# A nanobody interface on an actinomycete acyl carrier protein

The target is an acyl carrier protein from Actinomycetes, or possibly one domain of it.

Target sequence: MRELTQQVAELVARNARAGTGDDGADLDTPLRDRGVDSLTVAGVIVDIERTFGVRFPAALITADTFTSVRSVAAAVEELTRREQDA

The site is largely helical. A mostly nonpolar patch, formed by target S38, L39, V41, A42, I45, I61 and F66, is bordered by charged residues that include R32, D37 and D64. The binder is a nanobody of 123 residues, and both chains are numbered sequentially, without an antibody numbering scheme.

Starting design: QVQLQESGGGLVQAGGSLRLTCALSERTLGAFVHGWFRQPPGKEREFVASLDIIFDDIHYTDSVKGRFTISRDNAENTLYLQMNSLKTEDTAVYYCAAGLGDIHRSEDAVDYWGQGTQVTVSS

Here is the predicted structure of the unmutated complex.
């Protein structure tokens, strides 16, 4: 597992409510099936922006991006690359 | 500051159609549930439709099911309400709304309101 992906998985788990039991959930499990709600997603975005020094644009705040840990990590990887190229 | 701007209201004959548009500010971490409420003349504001942009959950009040369609353009950050087969009972001021909670259950979950656009359906 890539270090960035593991960091994203950890951020998602920290923002999810206790009792989801998703410590062992795979990267492709839909976030809605893990009990993640819109408030959780708002918290995840804040934590990602602080952790990686990036900003989520409105165009990426979509259902496709927040399908799973894998899709979130892919978006973060792209945003991190954009910041390095800027 | 979240800004919601409605447009597309007007006068229409019963059986006709209108499309309402709500432009939302660039991004809002406190507003992933978007929706429409309406206030008929002399009545309290009531829920019409909502869309959760993260989980694609859509809700409609019973009286508009099959006639109204809520949708969103992610690239433009714009919310739409397509209103078909309009009835005189649909006459109201329509408000764009946004929040993080289940706004279809209570308008107390709405954190941001537009200024409203008048829809008048004549017989």
């Amino acid at each position: 597992m890539r270090e960035l992906t593991q960091q994203v998985a950890e951020l998602v788990a920290r923002n999810a409510r206790a009792g989801t039991g998703d410590d062992g959930a795979d990267l492709d499990t839909p976030l809605r099936d893990r009990g993640v709600d819109s408030l959780t997603v708002a918290g995840v975005i804040v934590d990602i922006e602080r952790t990686f020094g990036v900003r989520f644009p409105a165009a990426l705040i979509t259902a496709d991006t927040f399908t799973s840990v894998r899709s979130v990590a892919a978006a973060v990887e792209e945003l991190t690359r954009r910041e390095q190229d800027a | 500051q979240v800004q919601l701007q409605e447009s597309g209201g007007g006068l229409v004959q019963a059986g006709g159609s209108l499309r309402l548009t709500c432009a939302l500010s660039e991004r809002t971490l406190g507003a992933f549930v978007h929706g429409w409420f309406r206030q008929p003349p002399g009545k309290e504001r009531e829920f019409v439709a909502s869309l959760d942009i993260i989980f694609d959950d859509i809700h409609y009040t019973d009286s508009v099911k099959g006639r109204f369609t809520i949708s969103r353009d992610n690239a433009e950050n714009t919310l739409y309400l397509q209103m078909n087969s309009l009835k005189t009972e649909d006459t109201a001021v329509y408000y764009c709304a946004a929040g993080l909670g289940d706004i279809h259950r209570s308008e107390d979950a709405v954190d941001y309101w537009g200024q409203g656009t008048q829809v008048t359906v004549s017989s």

All structures and outcomes described here are predictions of a model, and none comes from an experiment. Each candidate is made from the best design so far and compared with it.

## The contacts of CDR1 and CDR2

The first candidate combines F55R and D56G in CDR2. Binder F55 lies against target R32, V36 and D37 and forms a backbone hydrogen bond to R32, while binder D56 only grazes target A63. The result is a far poorer predicted binder. The model cannot place it reliably, so losing the aromatic ring and loosening the loop with glycine are only possible explanations.

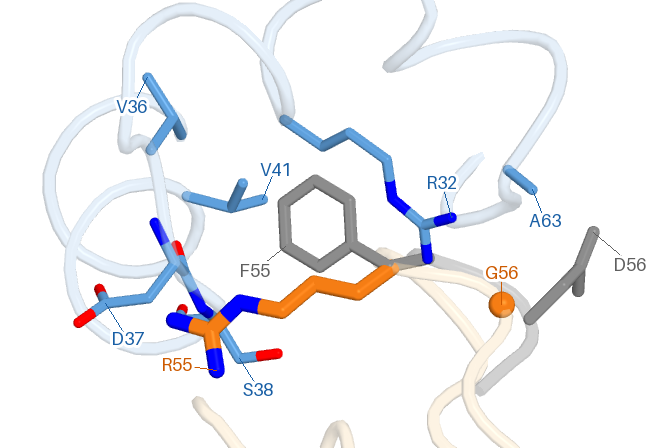
F55R and D56G overlaid on the earlier pose near target R32, V36, D37 and A63, with old side chains in gray, new ones in orange and target residues in blue. Only one of the repeated predictions is pictured each time, with dashes for its possible hydrogen bonds; only those that persist from model to model count as bonds in the text.

The next candidate carries R27D and F32Y in CDR1, with F55L and D57E in CDR2. Binder R27 forms a salt bridge with target E49, hydrogen-bonds to the backbone of target F56, and rests on target R55, A58 and I61. Binder F32 covers target S38, V41, A42, I45 and I61, while binder F55 and D57 meet target R32, the latter through a salt bridge. By the model, this candidate is much less likely to bind. No dependable pose emerges, although an aspartate near target E49 and a hydroxyl on the nonpolar patch are both plausible costs.

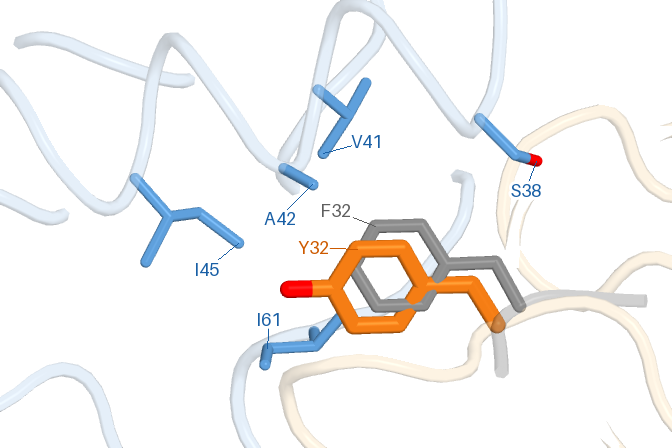
Binder F32Y with target S38, V41, A42, I45 and I61.

Another candidate joins R27K, V33K, F55V and D56E. It alters the binder's partners for target E49 and R32, along with V33 and D56, which brush target S38 and A63 respectively. It is also a far poorer predicted binder. Its position on the target is uncertain, and the loss cannot be assigned to any one substitution.

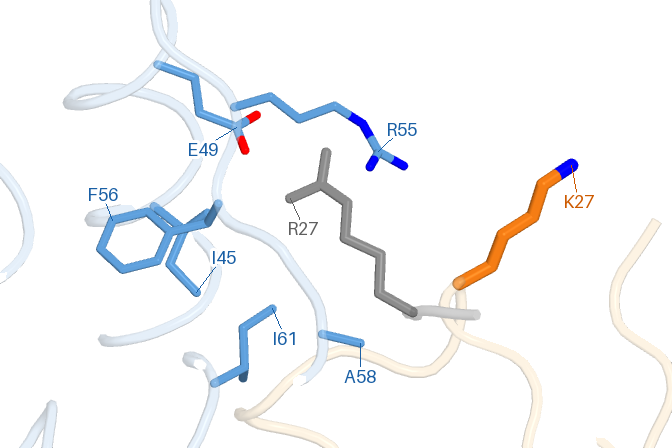
Binder R27K overlaid on the earlier pose, near target E49, R55, F56, A58 and I61.

The pair V33I and D56R changes only those light contacts with target S38 and A63. This candidate is a far better predicted binder, and both substitutions are carried forward. Binder R56 lies along target A63 and forms a salt bridge with target D64, whereas I33 still only skims target S38. Binder F55 also gains contact with target V41, and framework R72 hydrogen-bonds to the backbone of target I61. Exchanging a negative charge for a positive one near an aspartate is an appealing explanation, but the two substitutions are not tested separately.

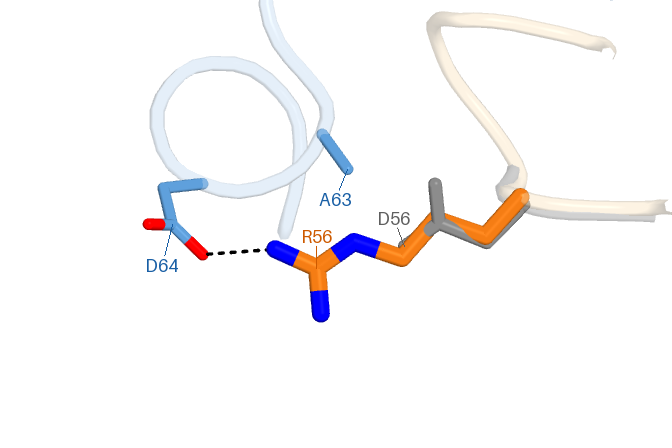
Binder D56R with target A63 and D64.

## The nonpolar patch and its charged border

R27F puts an aromatic ring in place of the binder arginine that reaches target E49 and the backbone of target F56. The model finds the candidate less likely to bind. F27 keeps contact with target A58 and I61 but cannot make the polar interactions. Elsewhere, binder I53 loses its backbone hydrogen bond with target A63, binder I54 leaves target F66, and binder R72 releases target I61. The arginine may therefore help to position the whole nanobody in this design.

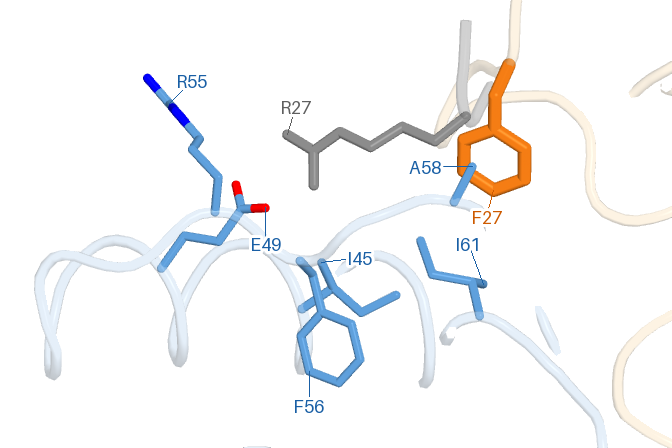
Binder R27F with target E49, R55, F56, A58 and I61.

E26Y, F32Y, I54Y and F55W together enlarge side chains in both loops. Binder E26 pairs with target R55, and binder F32 sits on the nonpolar patch. Binder I54 fits against target V41, I61 and F66, and binder F55 spans target R32, V36, D37 and V41. The outcome is a far poorer predicted binder, for which the model settles on no clear arrangement. Crowding and the removal of a salt bridge could each contribute.

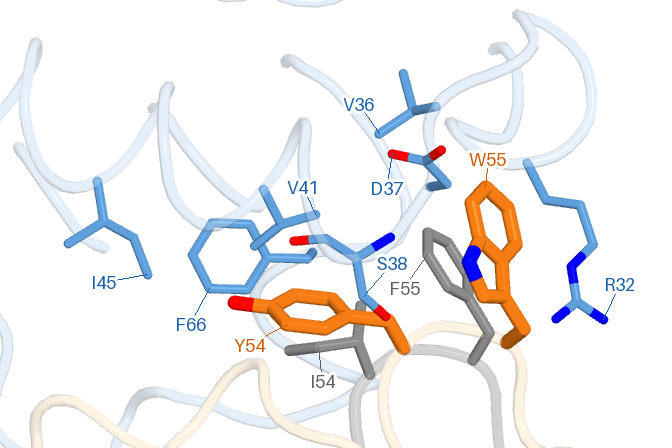
Binder I54Y and F55W overlaid on the earlier pose, near target R32, V36, D37, V41 and F66.

F32M exchanges the binder ring that covers target S38, V41, A42 and I61 for a flexible side chain. This gives a poorer predicted binder. M32 retains these contacts except the one with target V41, and binder I54 picks up target T62. An unbranched methionine may fill the space over V41 less well.

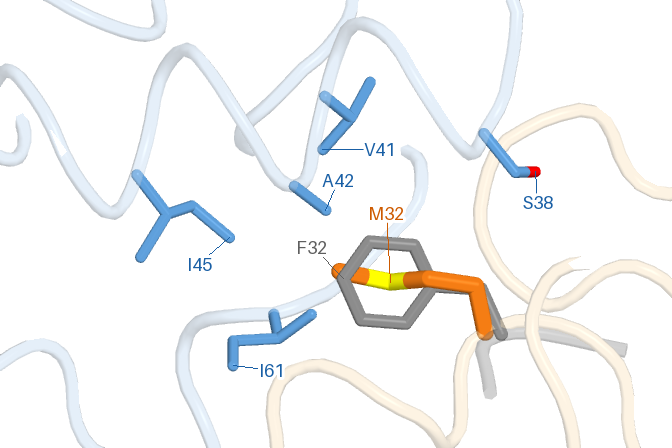
Binder F32M with target S38, V41, A42, I45 and I61.

## The CDR1 loop and its neighbours

T28I changes a CDR1 threonine that has no persistent contact with the target. The candidate is more likely to bind, by the model, and becomes the best design so far. I28 makes no lasting contact either, so the contacts do not explain the gain.

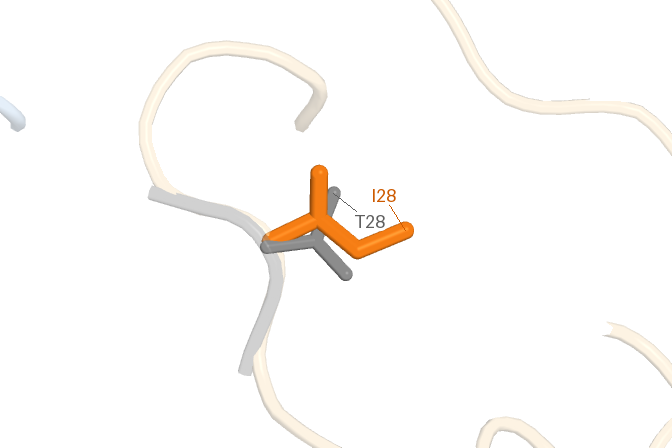
Binder T28I, with no target residue near enough to be drawn.

L29A shortens the adjacent binder leucine, which rests on target I45. Binding becomes much less likely in the model. A29 only grazes target A42 and I45, suggesting that a methyl group cannot reach the surface well with the loop arranged as it is here.

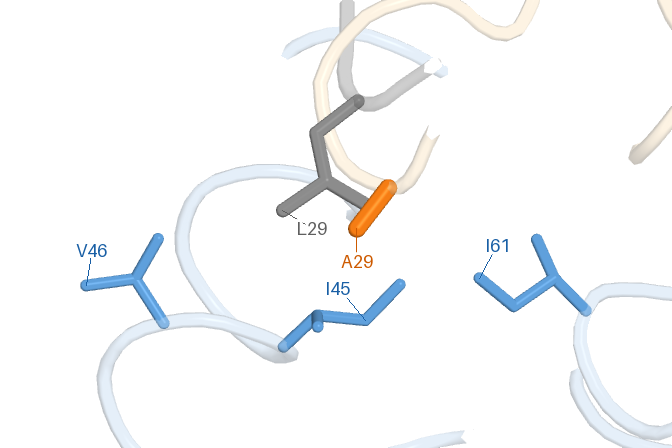
Binder L29A with target I45, V46 and I61.

R27S replaces the binder's long arginine, which engages target E49, R55, F56, A58 and I61, with a short polar residue. It yields a far poorer predicted binder. S27 has no stable hold on the target, binder L29 leaves target I45, and hydrogen bonds from binder I53 to target A63 and binder R72 to target A58 disappear. As with R27F, removing the arginine appears to disturb contacts well beyond its own.

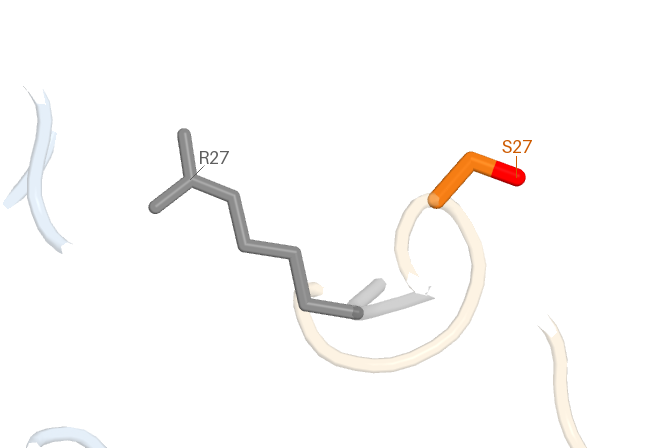
Binder R27S, with the earlier binder overlaid on the new pose and no target residue near enough to be drawn.

The following candidate pairs R27S with F32L, changing both the partner of target E49 and the ring over target S38, V41, A42 and I61. It too is far less likely to bind, by the model. S27 stays off the target, and L32 keeps target S38, V41 and A42 but not I61. Binder L29 moves from target I45 to A58 and I61, while binder R72 loses its bond to target A58. The loop seems to shift without making up for what it has lost.

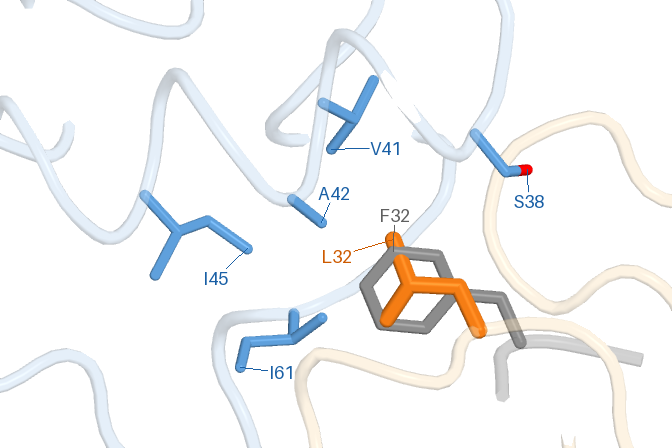
Binder F32L with target S38, V41, A42, I45 and I61.

In neighbouring CDR2, I53E is combined with F55L. Binder I53 shares a backbone hydrogen bond with target A63, and binder F55 covers target R32, V36, D37 and V41. The candidate is a far poorer predicted binder and has no trustworthy pose. A new negative charge may be unwelcome near target D64, but its effect cannot be separated from the loss of the ring.

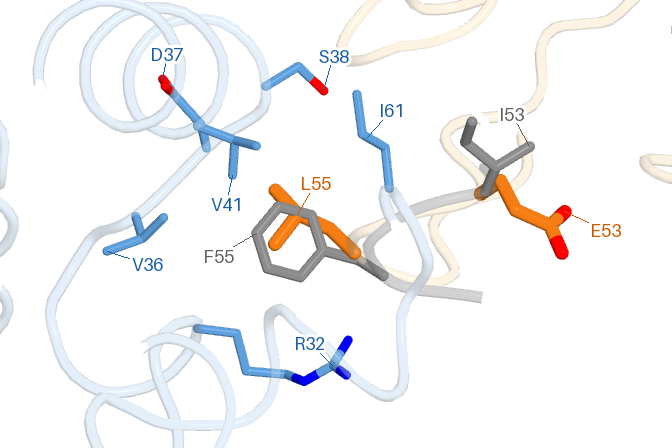
Binder F55L and I53E with target R32, V36, D37, V41 and I61.

R27S, L29A, F32L and H34L are then applied together in CDR1. Binder R27 pairs with target E49, L29 touches target I45, F32 covers the nonpolar patch, and H34 has no regular contact with the target. This is a better predicted binder, and all four substitutions are kept. S27 and L34 make no sustained contact, but A29 now sits against target I45 and L32 against target S38, V41 and A42. Binder I28 takes up target A58 and I61, previously contacted by the arginine, and L100 in CDR3 gains target A42.

Three of these substitutions appeared in far poorer candidates, so their effects depend on context. The loop probably settles differently, letting smaller side chains reach the surface. H34L might enable this from within the nanobody, but no candidate isolates it.

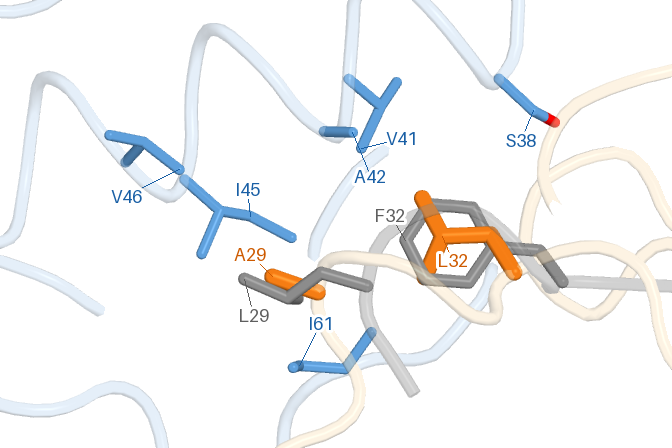
Binder F32L and L29A with target S38, V41, A42, I45, V46 and I61.

## The CDR2 tip and the surrounding loops

F55L and L100A reduce two nonpolar binder side chains, the first lying on target R32, V36, D37 and V41, the second on target L39 and A42. The model rates the candidate less likely to bind. L55 retains target R32 and D37, with a backbone hydrogen bond to R32, but gives up V36 and V41. A100 scarcely reaches target L39, and binder I54 trades target I61 for S38. Thinner nonpolar coverage at either position, or both, is the likely cost.

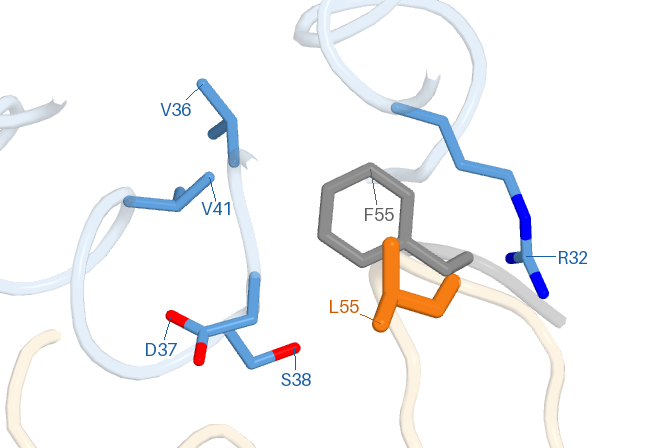
Binder F55L with target R32, V36, D37, S38 and V41.

I28E and F55R introduce charges where the binder meets target A58 and I61, and target R32, V36, D37 and V41, respectively. A far poorer predicted binder results, with no reliable placement. Glutamate would plausibly be a poor match for nonpolar neighbours, and arginine may be repelled by target R32.

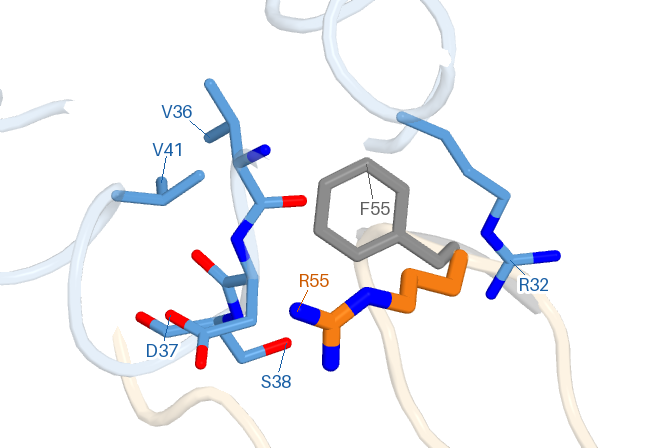
Binder F55R overlaid on the earlier pose, near target R32, V36, D37, S38 and V41.

I54L moves the branch point of the binder side chain that fits against target V41, I61 and F66. By the model, the candidate is much less likely to bind. L54 keeps these neighbours and adds target T62, but the backbone hydrogen bond between binder I53 and target A63 is lost. Isoleucine, which branches close to the backbone, may hold the loop in the shape that this bond requires.

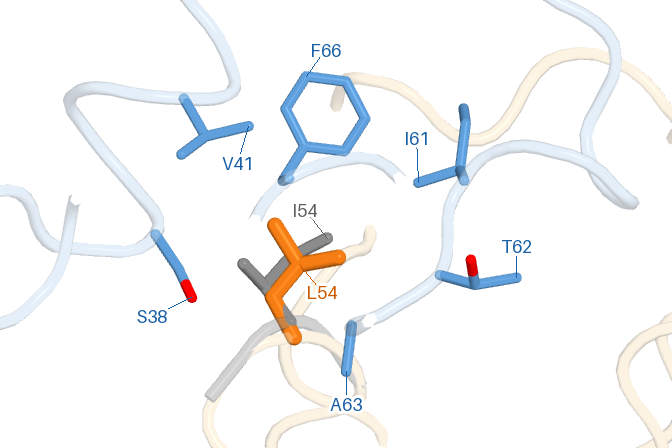
Binder I54L with target V41, I61, T62, A63 and F66.

## The interface as a whole

The best design overall carries R27S, T28I, L29A, F32L, V33I, H34L and D56R. It is a far better predicted binder than the starting design, and its interface is modelled with confidence.

Final design: QVQLQESGGGLVQAGGSLRLTCALSESIAGALILGWFRQPPGKEREFVASLDIIFRDIHYTDSVKGRFTISRDNAENTLYLQMNSLKTEDTAVYYCAAGLGDIHRSEDAVDYWGQGTQVTVSS

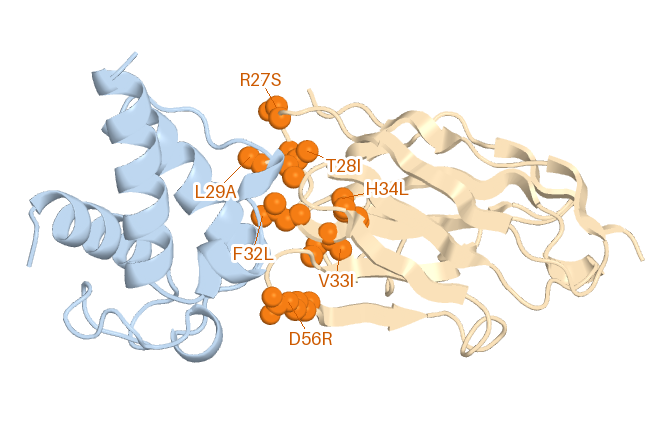
The final complex, with the target in pale blue, the binder in pale orange and the side chains that differ from the start as orange spheres.

The predictions favor a binder that covers the target's nonpolar patch closely and complements the charges at its edge. In CDR2, this means isoleucine at 54 against target V41, I61 and F66, and phenylalanine at 55 across target R32, V36, D37 and V41. Every candidate that replaces F55 fares worse, although each also carries other substitutions. Around this core, binder R56 pairs with target D64, binder D57 pairs with target R32, and binder D52 and the I53 backbone hydrogen-bond to target S38 and A63.

In CDR1, the favored arrangement places nonpolar I28 on target A58 and I61, A29 on target I45, and L32 on target S38, V41 and A42, accompanied by binder S27 and L34. These residues are best treated as a set, since in the earlier loop the model prefers arginine at 27 and leucine at 29. Binder L100 extends the coverage to target L39 and A42, and framework R72 bonds to the backbone of target A58 and I61.

The predictions disfavor leucine at binder position 54, methionine at 32, and piecemeal shortening of CDR1 side chains. With less certainty, because the substitutions come in groups, they also disfavor charges at binder positions 28, 33, 53 and 55, larger aromatic residues at 32, 54 and 55, and alanine at 100.